The target is a mobilization protein from Cytophagales, or possibly one domain of it: MEQAPENSRPRVTKSAPVLRFRVSEHERLLIETKASQAGLKLSDFLRDCALDKPVRETVPLEVVRGVIGVGNSLNQLARLAREGKLGAVEEQELLERLEELKKLLR

The starting design is a 73-residue minibinder: MTLKELKQLLIRQIEEYNRAHALLLKGEASMMKKIDEIADDIIDTLLDIQERKPENRRAAAANGGGPPPDEDN

Predicted complex (target, then binder):
Amino acid sequence: MEQAPENSRPRVTKSAPVLRFRVSEHERLLIETKASQAGLKLSDFLRDCALDKPVRETVPLEVVRGVIGVGNSLNQLARLAREGKLGAVEEQELLERLEELKKLLR
Amino acid sequence: MTLKELKQLLIRQIEEYNRAHALLLKGEASMMKKIDEIADDIIDTLLDIQERKPENRRAAAANGGGPPPDEDN
Repeated sequence: MEQAPENSRPRVTKSAPVLRFRVSEHERLLIETKASQAGLKLSDFLRDCALDKPVRETVPLEVVRGVIGVGNSLNQLARLAREGKLGAVEEQELLERLEELKKLLR
Repeated sequence: MTLKELKQLLIRQIEEYNRAHALLLKGEASMMKKIDEIADDIIDTLLDIQERKPENRRAAAANGGGPPPDEDN
């Protein structure tokens, strides 16, 4: 029974890529010690740790700024609504800002 | 809903936005989706408020009417 040969797939590189990064002397010692305690070569230990670590999504700074800006406008609009002074200009401006914020949040 | 009730709903929706906003700033990225939903709710409420305003309803009330009372309910 023949499978699709691996050579029929696109290959990214012919040699294994290398990752490089700097660590402090203290970090190096700790990392080497942990790899030794795990019974792993340093590179195998690092690879396992990095691949097993879940990636958490972060909030882009642009989104944070947009959310703060809309929040300030909403608080002003709430104040006007409580005072019975909510006007169409303020409502329309906020509608436009909310639509812009939603584009950032997609 | 009346215009007064819509304004009270809007204020509650803004308070909900502020709570989600605070969680987002503390690093809860899942609040991006929640804020998107609250923004939709606020947009809908603002559009309903605009529909209920007396100046937007005056054309439907016919030419002979004076300004409608909007505070007596």

The site is a largely hydrophobic, helical surface. Binder helix 1 follows target Val67, Leu74 and Leu77 toward Arg82, while helix 2 covers target Leu95, Leu98 and Leu105, bordered by Glu91 and Lys102. Every effect described here comes from comparing predicted complexes, so structures and outcomes alike are computed, not measured. Each design makes substitutions in the parent sequence, meaning the best binder so far.

## Design 1: positions 11, 17 and 50

Ile11→Lys changes a contact with target Ala81 and Arg82, and Gln50→Phe a marginal one. Tyr17→Phe alters a ring that lies among target Val67, Val70, Gly71, Leu74 and Leu101, with its hydroxyl bonded to the Val67 backbone. Predicted binding is greatly reduced, and the binder cannot be placed reliably. The missing hydroxyl is one possible cause.

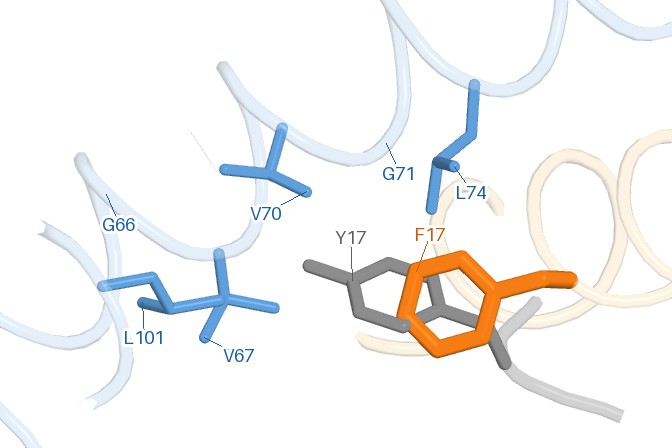
Tyr17→Phe overlaid on the parent pose near target Val67 and Leu74, with the old side chain gray, the new one orange and target residues blue. These views use one predicted model apiece and draw its polar contacts as dashes; the description keeps to bonds found in a majority of the models.

## Design 2: positions 9, 29 and 68

Ala29→Lys lengthens a residue resting on target Glu57, while Leu9→Lys and Pro68→Ala lie off the interface. The design scores far below the parent sequence. Lys29 touches Glu57 without forming a salt bridge, and binder Leu25 and Leu47 lose target Ile68 and Leu95, respectively. Poorer hydrophobic packing may explain the drop.

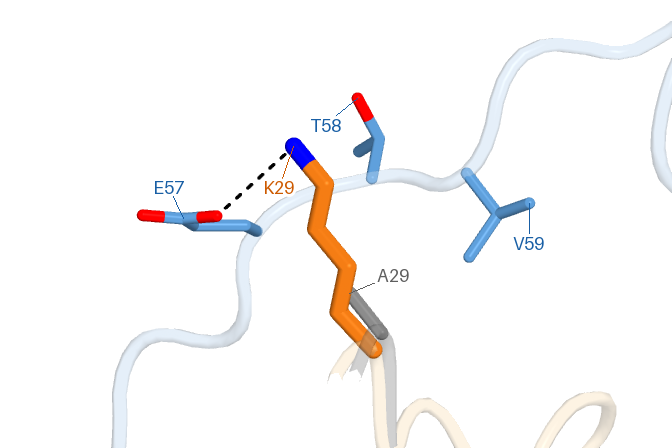
Ala29→Lys beside target Glu57, Thr58 and Val59.

## Design 3: positions 11 and 70

Ile11→Phe puts a ring where isoleucine meets target Ala81 and Arg82, and Asp70→Glu changes the tail, which has no lasting target contact. Predicted binding is improved, and this becomes the parent sequence. Phe11 also reaches target Ala78, though binder Ile14 gives up that contact. The broader side chain may help, but its effect cannot be separated from the tail's.

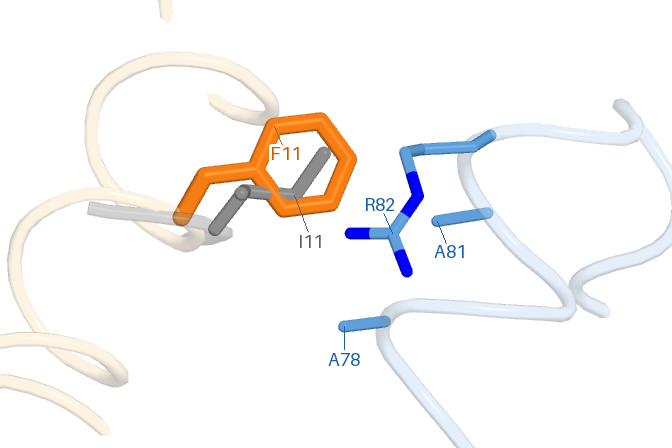
Ile11→Phe beside target Ala78, Ala81 and Arg82.

## Design 4: positions 11, 21 and 52

Phe11→Ile takes the ring back off target Ala78, Ala81 and Arg82. His21→Glu replaces a residue lying on target Val67 and Ile68, and Arg52→Gln is outside the interface. Predicted affinity increases, and the new parent sequence carries Glu21, Gln52 and Glu70, with Ile11 restored.

Glu21 touches only Val67. Binder Glu15 gains a salt bridge to target Arg82, while Ile14 and Leu46 regain target Ala78 and Glu91. These contacts may contribute, though no single substitution can take the credit.

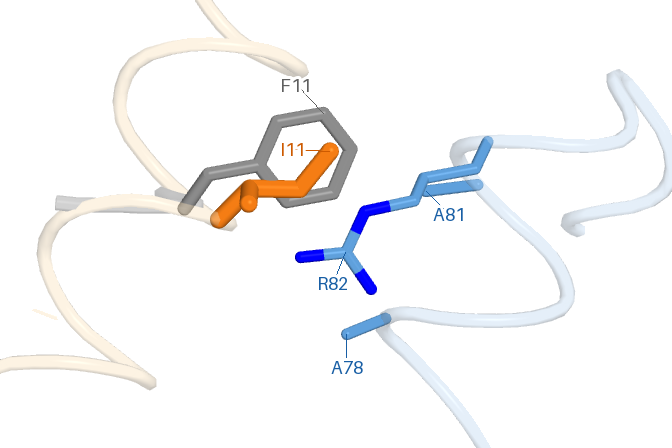
Phe11→Ile beside target Ala78, Ala81 and Arg82.

## Design 5: positions 17, 32 and 42

Tyr17→Phe removes the hydroxyl bonded to target Val67. Met32→Phe alters a contact with target Val59, Val63 and Leu105, and Ile42→Leu one with Leu74 and Leu98. Together they are predicted to weaken binding sharply. Leu42 and Phe17 keep the same neighbors, but the hydrogen bond is gone and Phe32 misses Val59, making those losses the likeliest causes.

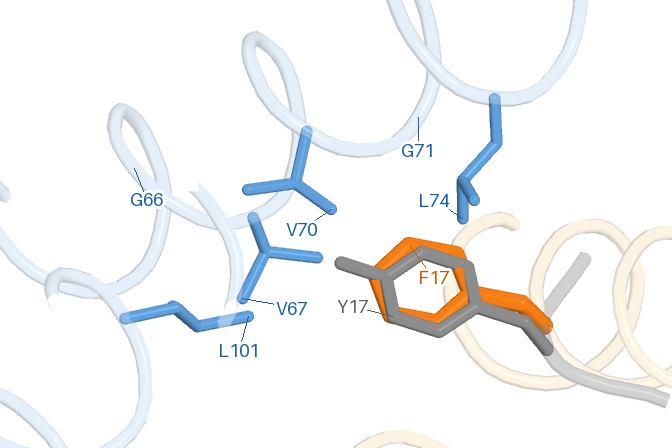
Tyr17→Phe among target Val67, Val70, Leu74 and Leu101.

## Design 6: positions 10 and 15

Leu10→His replaces the leucine against target Leu77, and Glu15→Met removes the charge paired with target Arg82. Predicted affinity decreases steeply. The binder shifts, with His10 meeting target Leu74, Met15 finding no stable partner and binder Asn18 losing its bond to target Asn75. A polar ring on a hydrophobic patch, combined with the missing salt bridge, probably unsettles helix 1.

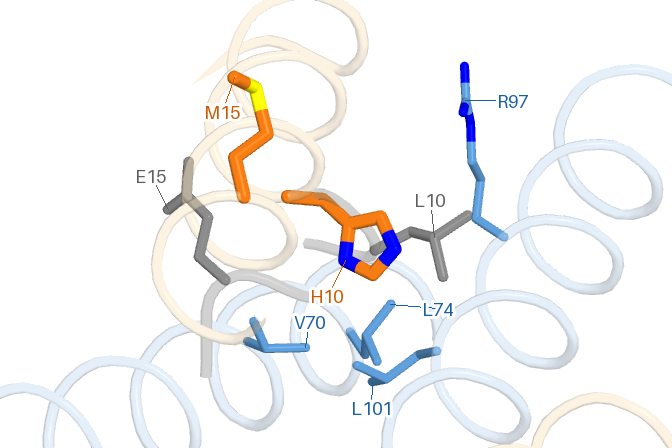
Leu10→His and Glu15→Met, with the parent overlaid on the new pose, near target Val70, Leu74, Arg97 and Leu101.

## Design 7: positions 21 and 73

Glu21→Phe makes a neighbor of target Val67 aromatic, and Asn73→Leu changes the free end of the tail. This pair scores far below the parent sequence. Phe21 reaches target Ile68 while binder Leu25 loses it. The ring may simply displace existing packing, although that hardly explains so large a drop.

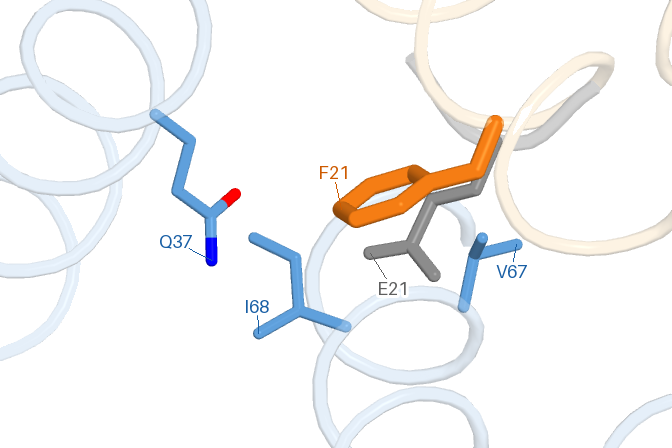
Glu21→Phe, with the parent overlaid on the new pose, near target Gln37, Val67 and Ile68.

## Design 8: positions 29 and 35

Ala29→Glu and Ile35→Leu alter contacts with target Glu57 and Val67, respectively. Predicted binding is essentially unchanged, so the parent sequence stays. Glu29 moves to target Thr58 and Leu35 still covers Val67, suggesting some freedom beside the target loop and tolerance of a similarly sized hydrophobe at position 35.

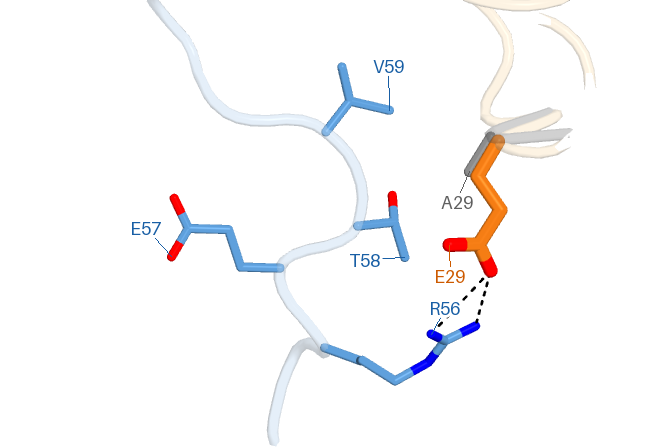
Ala29→Glu beside target Arg56, Glu57, Thr58 and Val59.

## Design 9: positions 17 and 46

Tyr17→Phe, at the hydrogen bond to target Val67, is paired with Leu46→Lys, where leucine lies against target Glu91, Leu94 and Leu95. Predicted binding is reduced. Lys46 forms a salt bridge with Glu91 and touches target Leu77, but leaves Leu94 and Leu95. Binder Gln50 also bonds to Glu91. These gains apparently fall short of repaying the lost packing and backbone bond.

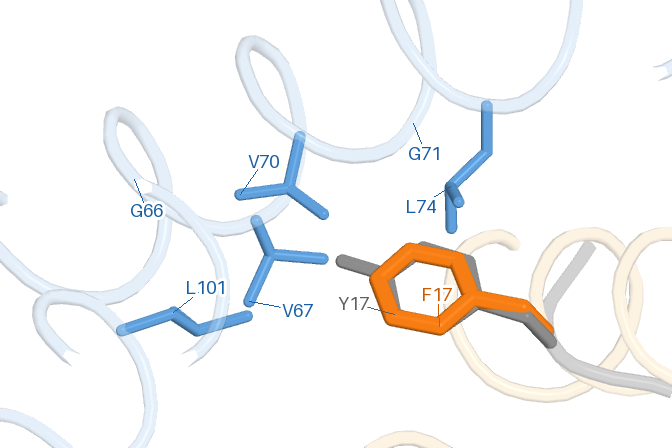
Tyr17→Phe beside target Val67, Gly71 and Leu74.

## Design 10: positions 11 and 40

Ile11→Met changes the residue on target Ala81 and Arg82, and Asp40→Ser removes a charge paired with target Lys102. The design scores about level with the parent sequence and is not kept. Met11 moves to target Ala78, binder Glu15 loses its salt bridge, and Ser40 hydrogen-bonds to Lys102. These peripheral charge pairs seem replaceable.

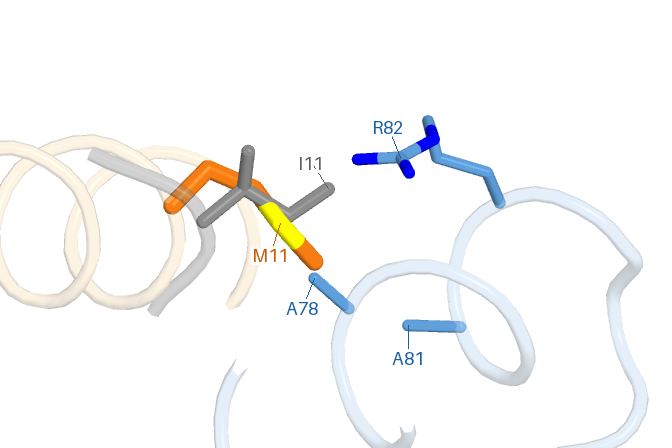
Ile11→Met near target Ala78, Ala81 and Arg82.

## Design 11: positions 18, 32 and 43

Asn18→Gln lengthens the partner of target Asn75. Met32→Tyr adds a ring by target Val59, Val63 and Leu105, and Ile43→Phe adds one by Leu95 and Leu98. Predicted affinity decreases greatly. Gln18 keeps the hydrogen bond and Phe43 gains target Glu99, but Tyr32 holds only Leu105. Binder Leu10 loses target Leu77, and Asp36 its salt bridge to target Lys102, so the added bulk may disturb how both helices sit.

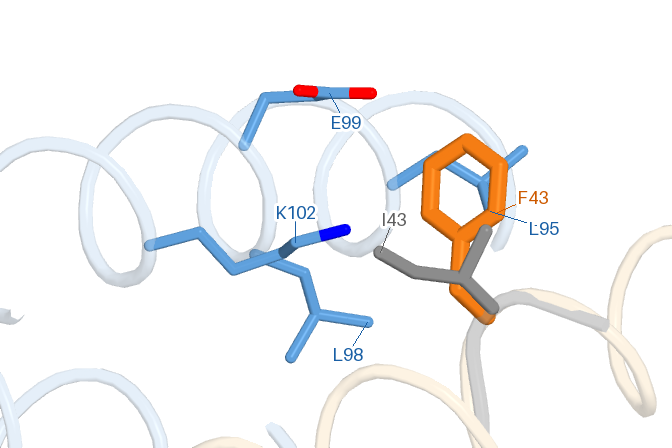
Ile43→Phe among target Leu95, Leu98, Glu99 and Lys102.

## Design 12: positions 11 and 53

Ile11→Glu brings a charge to the contact with target Ala81 and Arg82, while Lys53→Arg changes the salt-bridge partner of target Glu91. Predicted binding is about the same, and neither is carried forward. Glu11 pairs with Arg82 in place of binder Glu15. Arg53 keeps Glu91, bonds to the target Leu86 backbone and touches Gly87 and Ala88. Lost packing on helix 1 may offset these gains.

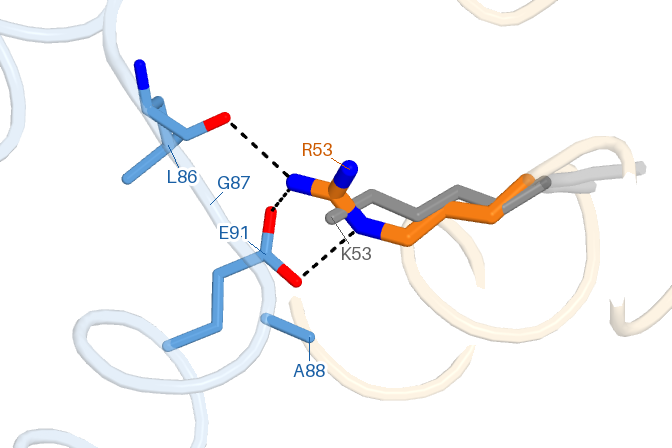
Lys53→Arg beside target Leu86, Gly87, Ala88 and Glu91.

## Design 13: positions 17 and 24

Tyr17→Arg replaces the ring between target Val67 and Leu101, and Leu24→Phe enlarges a contact with target Val59 and Val67. The result scores far below the parent sequence. Phe24 adds target Val64. Arg17 still bonds to the Val67 backbone but no longer packs against Val67 or Leu101, suggesting that a hydrogen bond alone cannot stand in for tyrosine.

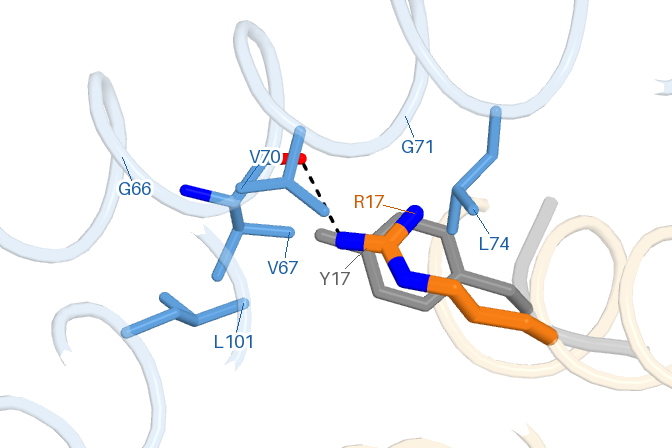
Tyr17→Arg among target Val67, Val70, Leu74 and Leu101.

## Design 14: positions 35, 46 and 50

Ile35→Val shortens a residue on target Val67, Leu46→His changes one on target Glu91, Leu94 and Leu95, and Gln50→Asn trims a glancing contact. The combination is predicted to weaken binding considerably. Val35 only grazes the target, His46 misses Leu94, and binder Leu47 loses Leu95. Thinner hydrophobic coverage along helix 2 is the likely reason.

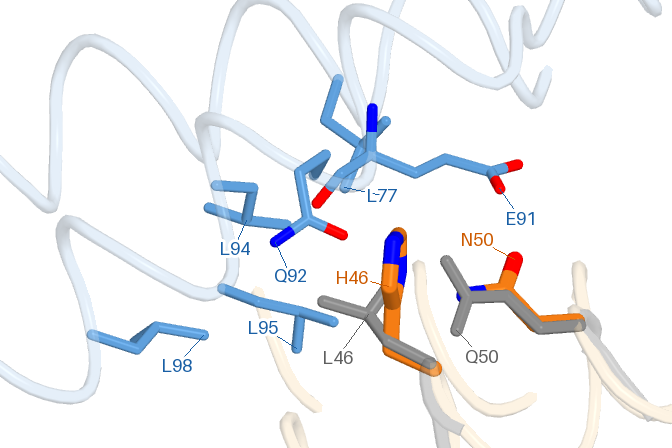
Leu46→His and Gln50→Asn near target Glu91, Leu94 and Leu95.

## Design 15: positions 24, 53 and 73

Leu24→Asp replaces the leucine on target Val59 and Val67, Lys53→Glu reverses the charge facing target Glu91, and Asn73→Asp alters the free tail. Predicted binding is greatly reduced, with no dependable binding arrangement. Burying a carboxylate against valines and repelling Glu91 could each be costly.

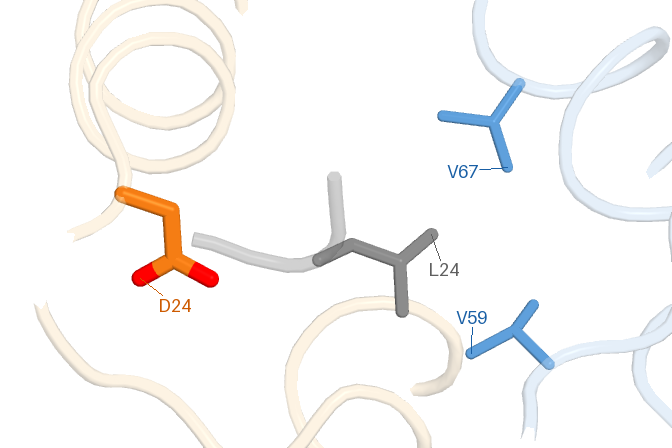
Leu24→Asp overlaid on the parent pose beside target Val59 and Val67.

## Design 16: positions 21 and 36

Glu21→Asn changes a neighbor of target Val67, and Asp36→Leu replaces an acid that pairs with target Lys102 and touches Leu105. Predicted affinity decreases. Both new residues keep those neighbors, but the salt bridge disappears and binder Ala39 loses Lys102. The lysine may prefer an acid here, although position 21 could also contribute.

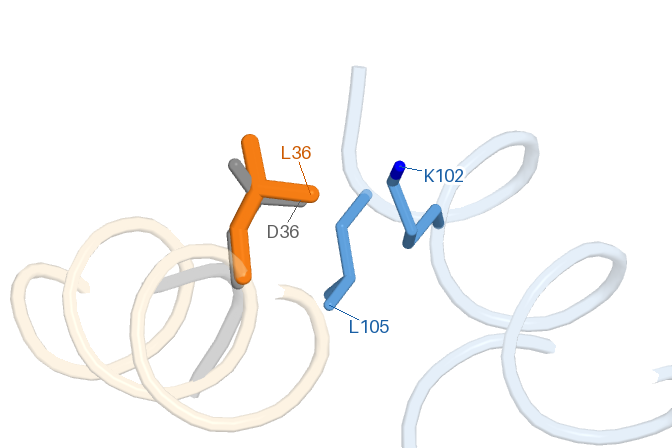
Asp36→Leu beside target Lys102 and Leu105.

## Design 17: positions 17 and 53

Tyr17→Arg changes the ring spanning target Val67 to Leu101, and Lys53→Leu removes the charge paired with target Glu91. The design scores far below the parent sequence. Arg17 keeps the backbone bond but loses target Gly71 and Leu101, while Leu53 scarcely reaches Glu91. Helix 2 also loses contacts with target Leu95 and Leu98, so both packing and charge probably matter.

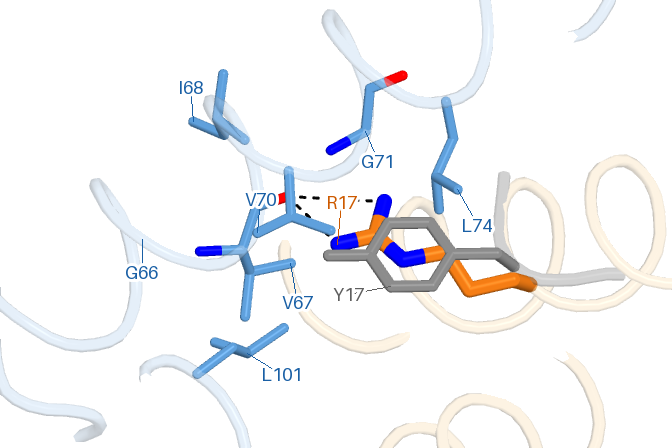
Tyr17→Arg near target Val67, Gly71, Leu74 and Leu101.

## Design 18: positions 10 and 17

Leu10→Gly removes the side chain on target Leu77, and Tyr17→Phe the hydroxyl bonded to target Val67. Predicted affinity decreases sharply, and the binder's placement is uncertain. Beyond removing these interactions, the pair may destabilize helix 1 through glycine's flexibility.

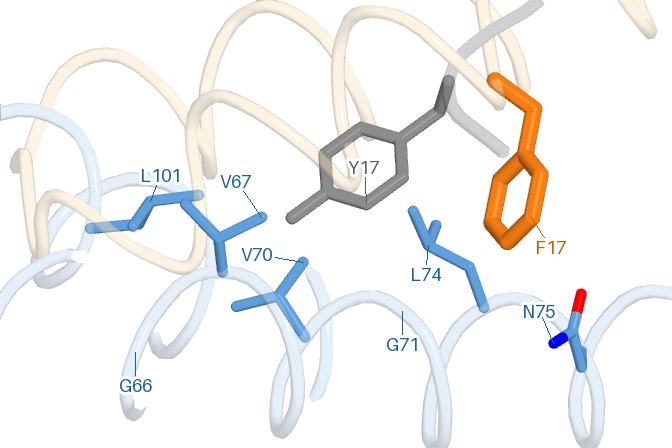
Tyr17→Phe overlaid on the parent pose near target Val67, Leu74 and Asn75.

## Design 19: positions 10 and 17 again

Leu10→Ala and Tyr17→Thr shrink the residues facing target Leu77 and the surface around Val67 and Leu74. Predicted binding is greatly reduced, and no reliable complex emerges. Alanine suits a helix but covers little surface, and threonine is probably too short to reproduce either tyrosine's packing or its hydrogen bond.

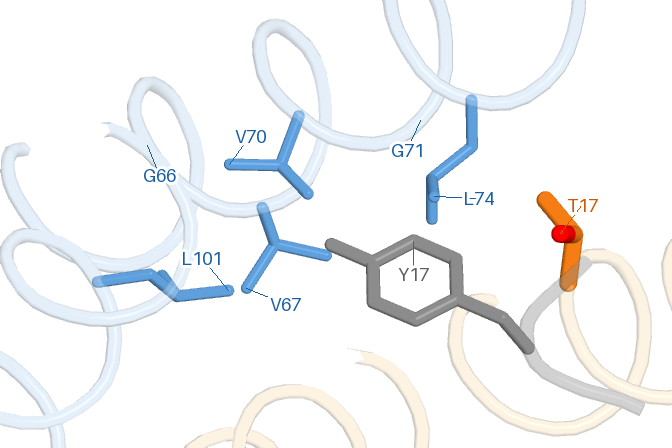
Tyr17→Thr overlaid on the parent pose near target Val67, Val70 and Leu74.

## The best design and what the target favors

Design 4 is the best overall: MTLKELKQLLIRQIEEYNRAEALLLKGEASMMKKIDEIADDIIDTLLDIQEQKPENRRAAAANGGGPPPEEDN

It scores far above the starting design and has a confidently predicted interface. It differs by His21→Glu, Arg52→Gln and Asp70→Glu, of which only position 21 steadily touches the target. Its contacts closely resemble those at the start and do not explain the gain.

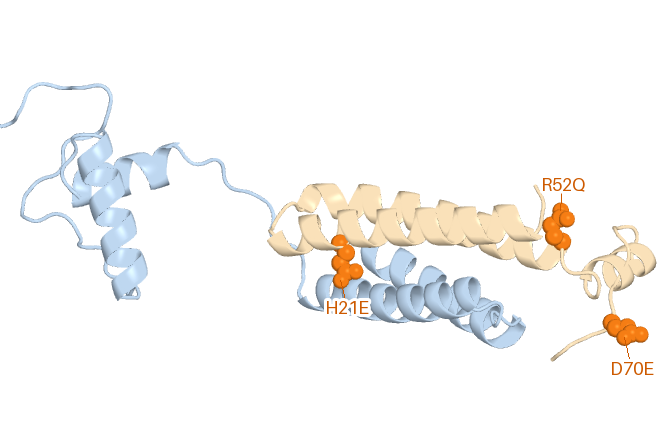
The whole final complex, with the target pale blue, the binder pale orange and side chains that differ from the start as orange spheres.

On helix 1, the predictions favor Tyr17, which combines broad packing with a hydrogen bond to the target Val67 backbone. Every design with phenylalanine, arginine or threonine there scores lower, although each also carries other substitutions. With the same caveat, they favor leucine at position 10 against target Leu77 and at position 24 against target Val59 and Val67.

On helix 2, they favor flexible Met32, isoleucine or leucine at position 35, and Leu46 against target Leu94 and Leu95. Around this hydrophobic center, they favor Glu21, an acid at binder position 36 facing target Lys102, and lysine or arginine at position 53 facing target Glu91. Binder positions 11 and 40 appear more permissive.

The predictions argue against shrinking the central hydrophobic residues or making them polar, placing phenylalanine at position 21 or an aromatic ring at 32, and removing the complementary charges at 36 and 53.